Target: 2-iminobutanoate/2-iminopropanoate deaminase from Ilumatobacter fluminis.

Target sequence: MSRPPETDLPRLLGPYSPCAAGSGLLFLSGQVAKRPGSVAVVGSVAEQTTQCLDNLFAVLAHEGLGPRHLLKCNVYLVDMHDFSEMNTAYDTALHPWRPARTTVQVAALPQRAAVEIEAIASLDVD

Starting minibinder sequence: MLARFLEAAERALRRGWARVAVRGFYVEFKRTRRGMRIEVVSAERGEYITSGYLTADPLELARFARDLFAEARRRLG

Folding the sequences together gives this model.
């Protein structure tokens, strides 16, 4: 089997790839908490954070990588008051790995999401 | 431990990725383009220890993960 069913991977919201490789790096498209086979983003900030990371991990896995290969994550929140709740879920999902991180507040996210996470991973690992 | 590995294997087959924390290790189930890859990493530092490939059903994946976990413990003991 060369590829999982479409419902097993995060759906794209536009004309771009889930990731792209170059210069020893893998650039992963931003993820909102869209479950496979769903069109809606639902859940608490903690649940959305966990789902964003699970979506990124699925993309990494498809490329033969995993969370240990992450170099940078960018976290986008629509409300910075959610930082602590996001941070706890983020830490649980990524422990023990601690890639570089930027967290900022934005005016809005796709699908009325509260959280979006994008990442960069290394292709040169071990 | 086998039941938890079975649940994780099923999640990974469905969602592409899952992990289980066991006795100072993470056992990761990854759906790759070439089949399921199972990796064991240390929980403290996230360092790679061992891995293997299967294209088998969830129960076979769980049994293989158990064997890899045992090997990882021997390598660190």
């Amino acid at each position: 089997m060369s590829r999982p069913p479409e419902t097993d991977l995060p759906r794209l919201l536009g004309p771009y790839s889930p990731c792209a490789a170059g210069s020893g790096l893998l650039f992963l498209s931003g993820q909102v908490a869209k479950r496979p086979g769903s069109v809606a983003v639902v859940g608490s900030v903690a649940e959305q954070t966990t789902q964003c990371l699970d979506n990124l991990f699925a993309v990494l896995a498809h490329e033969g990588l995993g969370p240990r290969h992450l170099l940078k994550c960018n976290v986008y929140l629509v409300d910075m008051h959610d930082f602590s709740e996001m941070n706890t879920a983020y830490d649980t999902a990524l422990h023990p790995w601690r890639p570089a991180r930027t967290t900022v507040q934005v005016a809005a996210l796709p699908q009325r999401a509260a959280v979006e996470i994008e990442a960069i991973a290394s292709l040169d690992v071990d | 431990m086998l039941a938890r590995f079975l649940e994780a294997a099923e999640r990974a087959l469905r969602r592409g990725w899952a992990r289980v924390a066991v006795r100072g290790f993470y056992v990761e189930f990854k759906r790759t383009r070439r089949g399921m890859r199972i990796e064991v990493v240390s929980a403290e530092r996230g360092e790679y220890i061992t891995s293997g490939y299967l294209t088998a059903d969830p129960l076979e994946l769980a049994r293989f993960a158990r064997d890899l976990f045992a090997e990882a413990r021997r390598r660190l003991g």

All structures and binding outcomes described here were computed, and none was measured.

## Variant 1: E28→D

E28, on the binder's second strand, only grazed target P67 and W97. Adding E28→D to the binder was predicted to make binding far weaker, and the starting design remained the baseline. The variant could not be placed reliably on the target. Aspartate keeps the charge but is one methylene shorter, so the position of the carboxylate may have mattered, although such light contacts did not explain so large a loss.

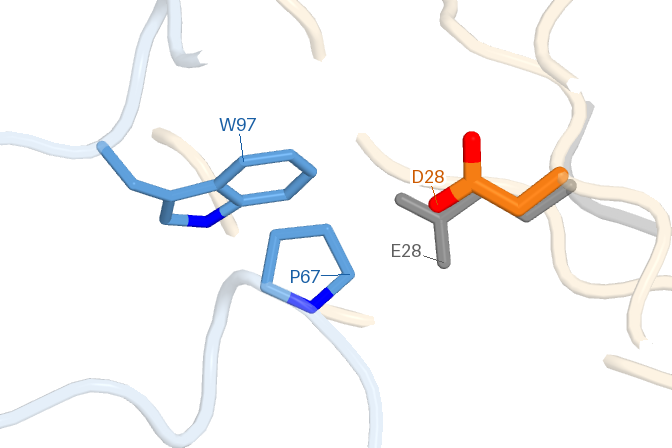
E28→D near target P67 and W97, with the old side chain in gray, the new one in orange and target residues in blue. The close-ups each come from a single predicted structure, whose polar contacts are dashed; a bond that most other predictions lack is treated as absent in the text.

## Variant 2: R15→L

R15, in the binder's first helix, hydrogen-bonded to target Q51 but lay near the like charge of target R35. The predicted effect of R15→L was inconsequential, and the swap was not kept. Leucine rested against target P36. This nonpolar contact and the relief of charge repulsion may have roughly offset the lost hydrogen bond.

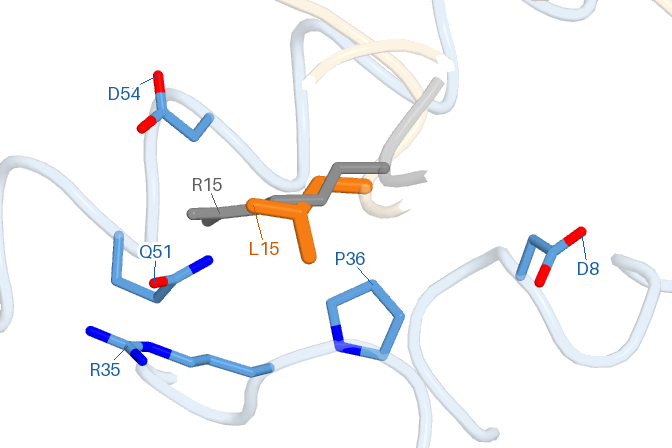
R15→L with target D8, R35, P36, Q51 and D54.

## Variant 3: G46→P

G46, in a binder loop, formed a backbone hydrogen bond to target W97. With G46→P, the design was predicted to outperform the baseline, and the swap was carried forward.

Proline lay against W97 in place of that bond. Binder R33 gained a backbone-to-backbone hydrogen bond with target H62, while binder E39 and V41 settled against target R68 and P96, respectively. Binder K30 lost contact with target L65, and binder R37 no longer sat near the like charge of R68. The proline ring probably offered the indole a nonpolar surface, and may also have stiffened the loop.

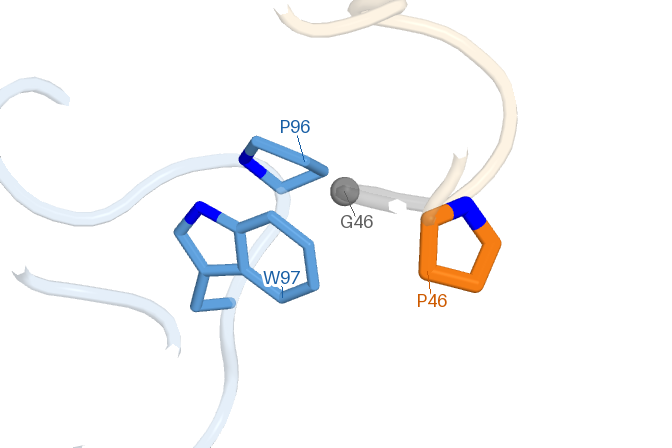
G46→P beside target P96 and W97.

## Variant 4: A43→S

A43, in the same binder loop, made only glancing contact with target H95 and P96. Introducing A43→S was expected to weaken binding greatly, and alanine was retained. No dependable bound arrangement emerged. A hydroxyl might have been costly to bury or might have disturbed the loop, but the contacts alone did not account for the result.

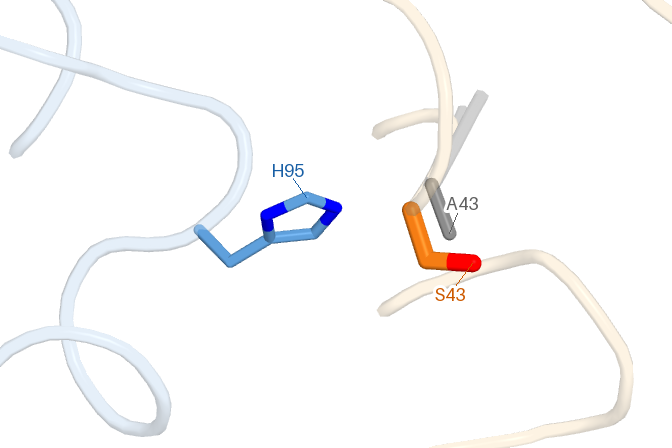
A43→S next to target H95.

## Variant 5: L13→K

L13, in the binder's first helix, had no consistent contact with the target. The computed verdict on L13→K was essentially neutral, and the baseline stood. Lysine found no lasting partner either, which suggested that this side chain contributed little to the interface in this design.

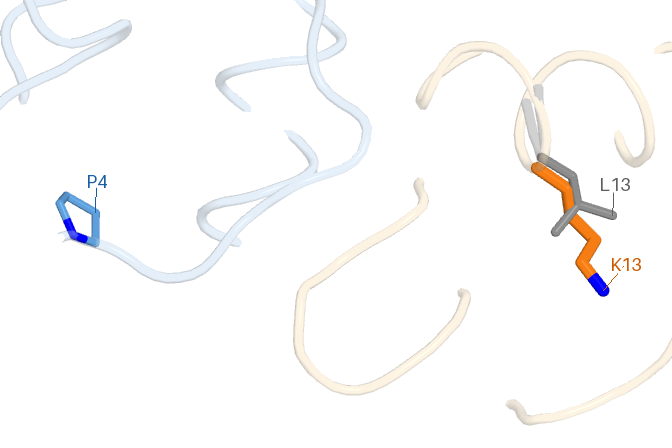
L13→K with target P4.

## Variant 6: A56→Y

A56 lay in a binder loop without any persistent target contact. Set against the baseline, A56→Y was predicted to do better, and it joined P46 in the design.

Tyrosine rested on P4 and P5, near the target's N terminus. Binder R31 also came against P5, and binder R14 gained a backbone-to-backbone hydrogen bond with target D8. Aromatic rings pair well with prolines, and the larger side chain probably bridged a gap that alanine could not, helping to hold this target loop.

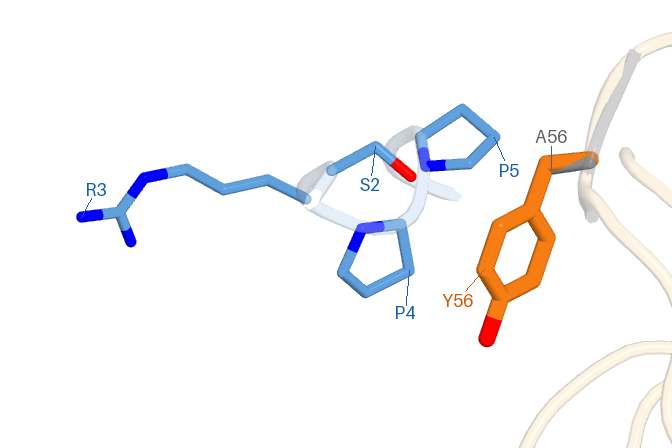
A56→Y alongside target S2, R3, P4 and P5.

## Variant 7: Y56→H

The binder's newly installed Y56 lay against target P4 and P5. Adding Y56→H was predicted to make binding weaker, so tyrosine stayed. Histidine merely brushed target S2, and binder R31 no longer rested against P5. Its smaller, more polar ring was probably less able to cover the two prolines.

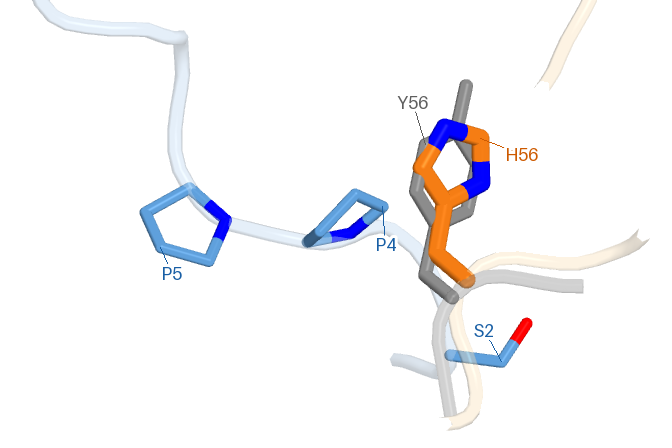
Y56→H with target S2, P4 and P5.

## Variant 8: Y48→M

Y48, on the binder's fourth strand, lay against target R68 and hydrogen-bonded to both R68 and target D126. Y48→M was modelled as detrimental and was set aside. Methionine still contacted R68 but formed neither hydrogen bond, while binder K30 gained one to the backbone of target L65. Nonpolar bulk alone apparently could not replace a ring bearing a hydroxyl beside these charged residues.

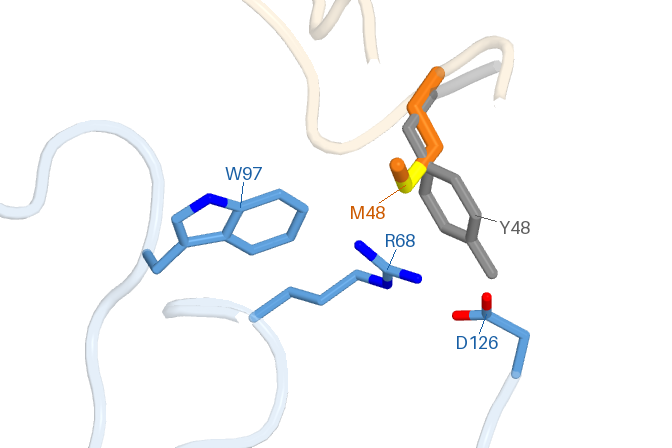
Y48→M near target R68, W97 and D126.

## Variant 9: E28→R

Binder E28 still made only marginal contact with target P67 and W97. The E28→R variant was predicted to fall far below the baseline and was discarded. Its position on the target was too uncertain to assign contacts. The swap reversed the charge and added bulk near target R68, so repulsion or crowding was plausible. Charge could not be the whole explanation at this position, since aspartate had also fared very poorly.

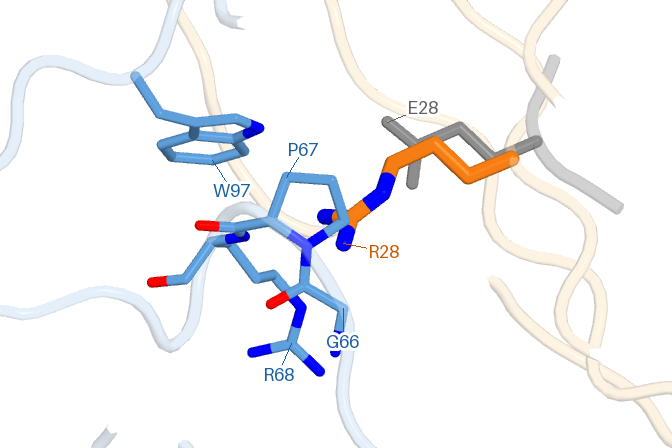
E28→R laid onto the baseline's pose, with target G66, P67, R68 and W97.

## Variant 10: Y56→M

The ring of binder Y56 covered target P4 and P5. Introducing Y56→M into this loop was expected to weaken binding, and the baseline was unchanged. Methionine held no stable target contact, and binder R31 again ceased to lie against P5. Together with the alanine and histidine results, this suggested that the prolines favored a broad aromatic face, which a flexible hydrophobic chain could not supply.

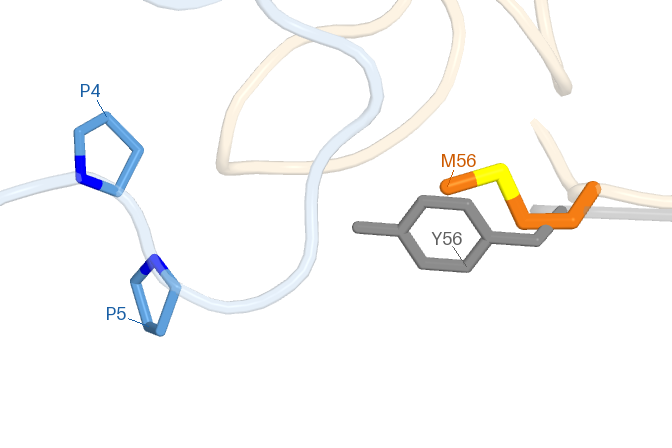
Y56→M beside target P4 and P5.

## Variant 11: R31→V

R31, on the binder's second strand, lay along target P5 and T7, hydrogen-bonded to the P5 backbone, and shared a backbone-to-backbone bond with target H62. The predicted verdict on R31→V was unfavorable, and arginine was kept.

Valine preserved the contacts with P5 and T7 but neither hydrogen bond. Binder R33 exchanged its backbone-to-backbone bond with H62 for a different hydrogen bond to that residue's backbone, and binder Y56 reached target R3. The loss probably reflected the missing polar links, as valine has no side-chain donor to offer a carbonyl.

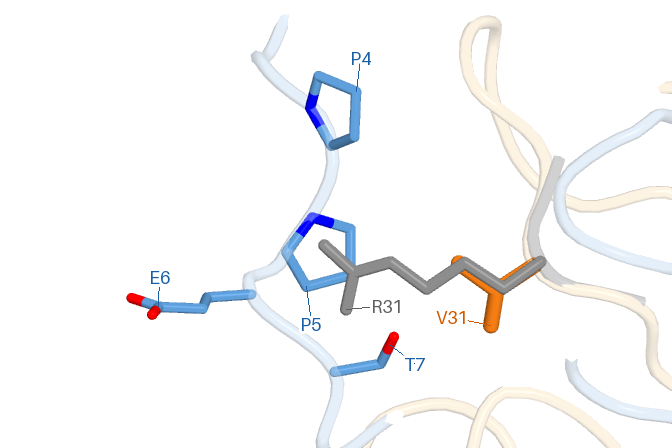
R31→V with target P4, P5, E6 and T7.

## Variant 12: V41→G

V41, on the binder's third strand, sat against target W97. With V41→G, the design was computed to underperform the baseline by a wide margin, and the swap was dropped. No well-defined complex was obtained. Removing the side chain probably left a gap beside the indole, and the flexibility of glycine may also have destabilized a strand to which valine was well suited.

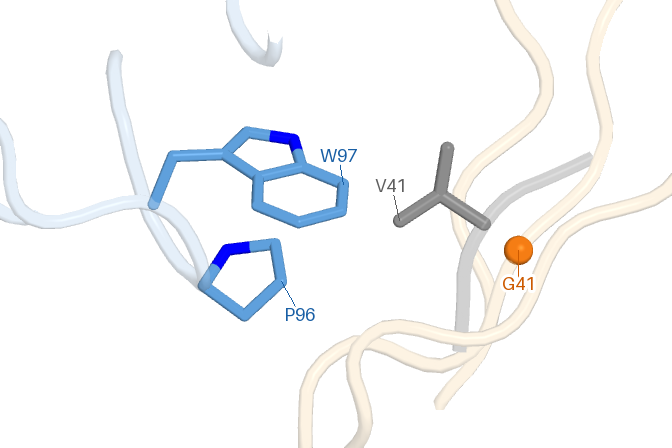
V41→G superimposed on the baseline's pose, near target P96 and W97.

## Variant 13: E28→A

On the binder's second strand, E28 lightly touched target P67 and W97. Adding E28→A was predicted to make binding weaker, and glutamate remained.

Alanine made no consistent target contact. Binder R14 gained a backbone hydrogen bond to target T7 and binder K30 bonded to the backbone of target L65, but binder R33 lost its backbone pairing with target H62. Alanine cost less than aspartate or arginine had, so losing the charge may have been easier to tolerate than misplacing or reversing it. The direct contacts left the preference for glutamate unexplained.

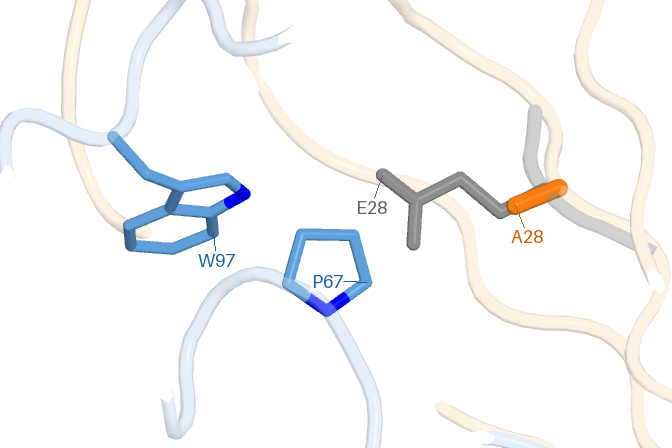
E28→A near target P67 and W97.

## Variant 14: R45→K

R45, next to P46 in the binder loop, had no regular partner on the target. R45→K was modelled as making little difference and was not adopted. Lysine likewise stayed clear of the target. Exchanging one long, positive side chain for another away from the contact surface presumably changed little.

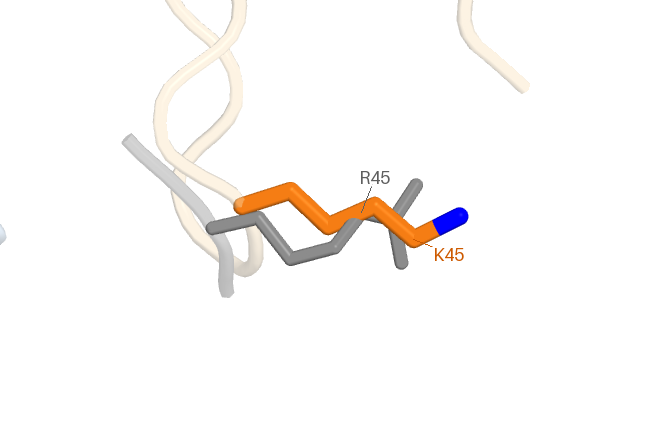
R45→K, with no target residue close enough to be drawn.

## Variant 15: R19→F

R19, on the binder's first strand, hydrogen-bonded to the backbone of target T92, A93 and H95. Relative to the baseline, R19→F was predicted to perform far worse, and it was rejected. The variant had no trustworthy placement on the target. Arginine probably capped the exposed carbonyls at the end of a target helix, a role that phenylalanine, with neither side-chain donors nor positive charge, could not fill.

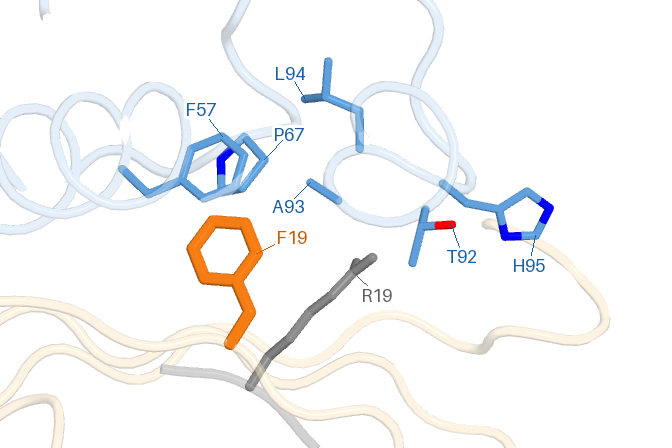
R19→F laid onto the baseline's pose, with target F57, P67 and T92 through H95.

## Variant 16: G16→L

G16, in the loop after the binder's first helix, only skimmed target A58 and A61. Adding G16→L was predicted to make binding tighter, and this variant became the baseline.

Leucine nestled against target L9, A58 and H62. Binder R15 gained contact with target P36, while binder R31 lost its backbone pairing with H62. The new side chain probably filled a largely nonpolar space that glycine had left empty, burying enough surface to outweigh the lost bond.

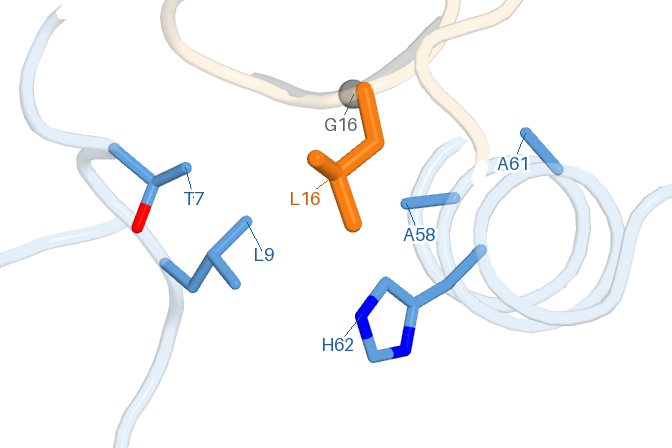
G16→L among target T7, L9, A58, A61 and H62.

## Variant 17: W17→M

W17, on the binder's first strand, rested against target F57 and P67. The W17→M variant was predicted to trail the baseline badly, and tryptophan was retained. A bound arrangement could not be established with confidence. The broad, rigid indole probably anchored this hydrophobic patch in a way that the narrower, flexible methionine could not.

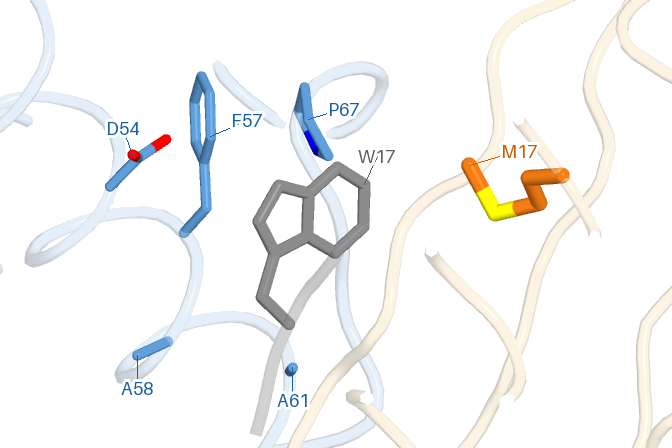
W17→M superimposed on the baseline's pose, with target D54, F57, A58, A61 and P67.

## Final design

The best design combined G16→L, G46→P and A56→Y. It was predicted to bind far better than the starting design, and its interface was modelled with confidence.

Final sequence: MLARFLEAAERALRRLWARVAVRGFYVEFKRTRRGMRIEVVSAERPEYITSGYLTYDPLELARFARDLFAEARRRLG

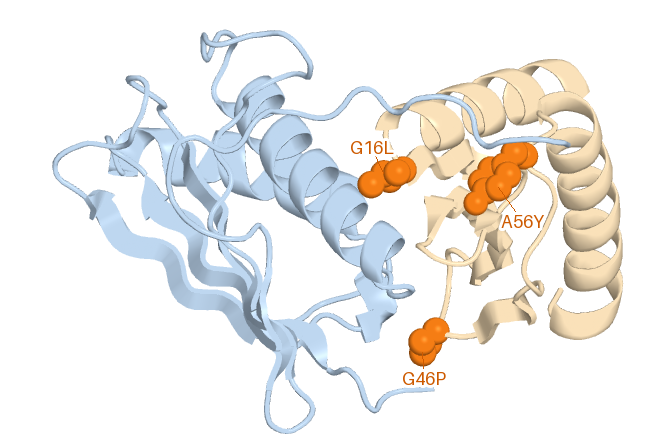
The whole final complex, with the target in pale blue, the binder in pale orange and the side chains that differ from the start as orange spheres.

## What the predictions favored

Each retained swap replaced a glycine or alanine with a residue that reached nonpolar target surface. The predictions favored leucine at binder position 16 against target L9, A58 and H62, proline at 46 against target W97, and tyrosine at 56 against target P4 and P5, where neither histidine nor methionine sufficed.

The interface also appeared to rely on a large aromatic residue at binder position 17 for target F57 and P67, and a branched hydrophobic one at 41 for target P96 and W97. Among polar contacts, the predictions favored binder arginines at 19 and 31 to bond with the target backbone, and tyrosine at 48 to engage target R68. Salt bridges from binder R33 to target E63 and binder E39 to target R68 were present but were never tested by a swap.

The predictions argued against shrinking the hydrophobic anchors or replacing the hydrogen-bonding side chains at 19, 31 and 48 with nonpolar ones. The swaps tried at binder positions 13, 15 and 45 were tolerated without gain. Sparse contact did not guarantee such tolerance, however: binder E28 and A43 scarcely met the target, yet the predictions favored keeping both over every replacement tried.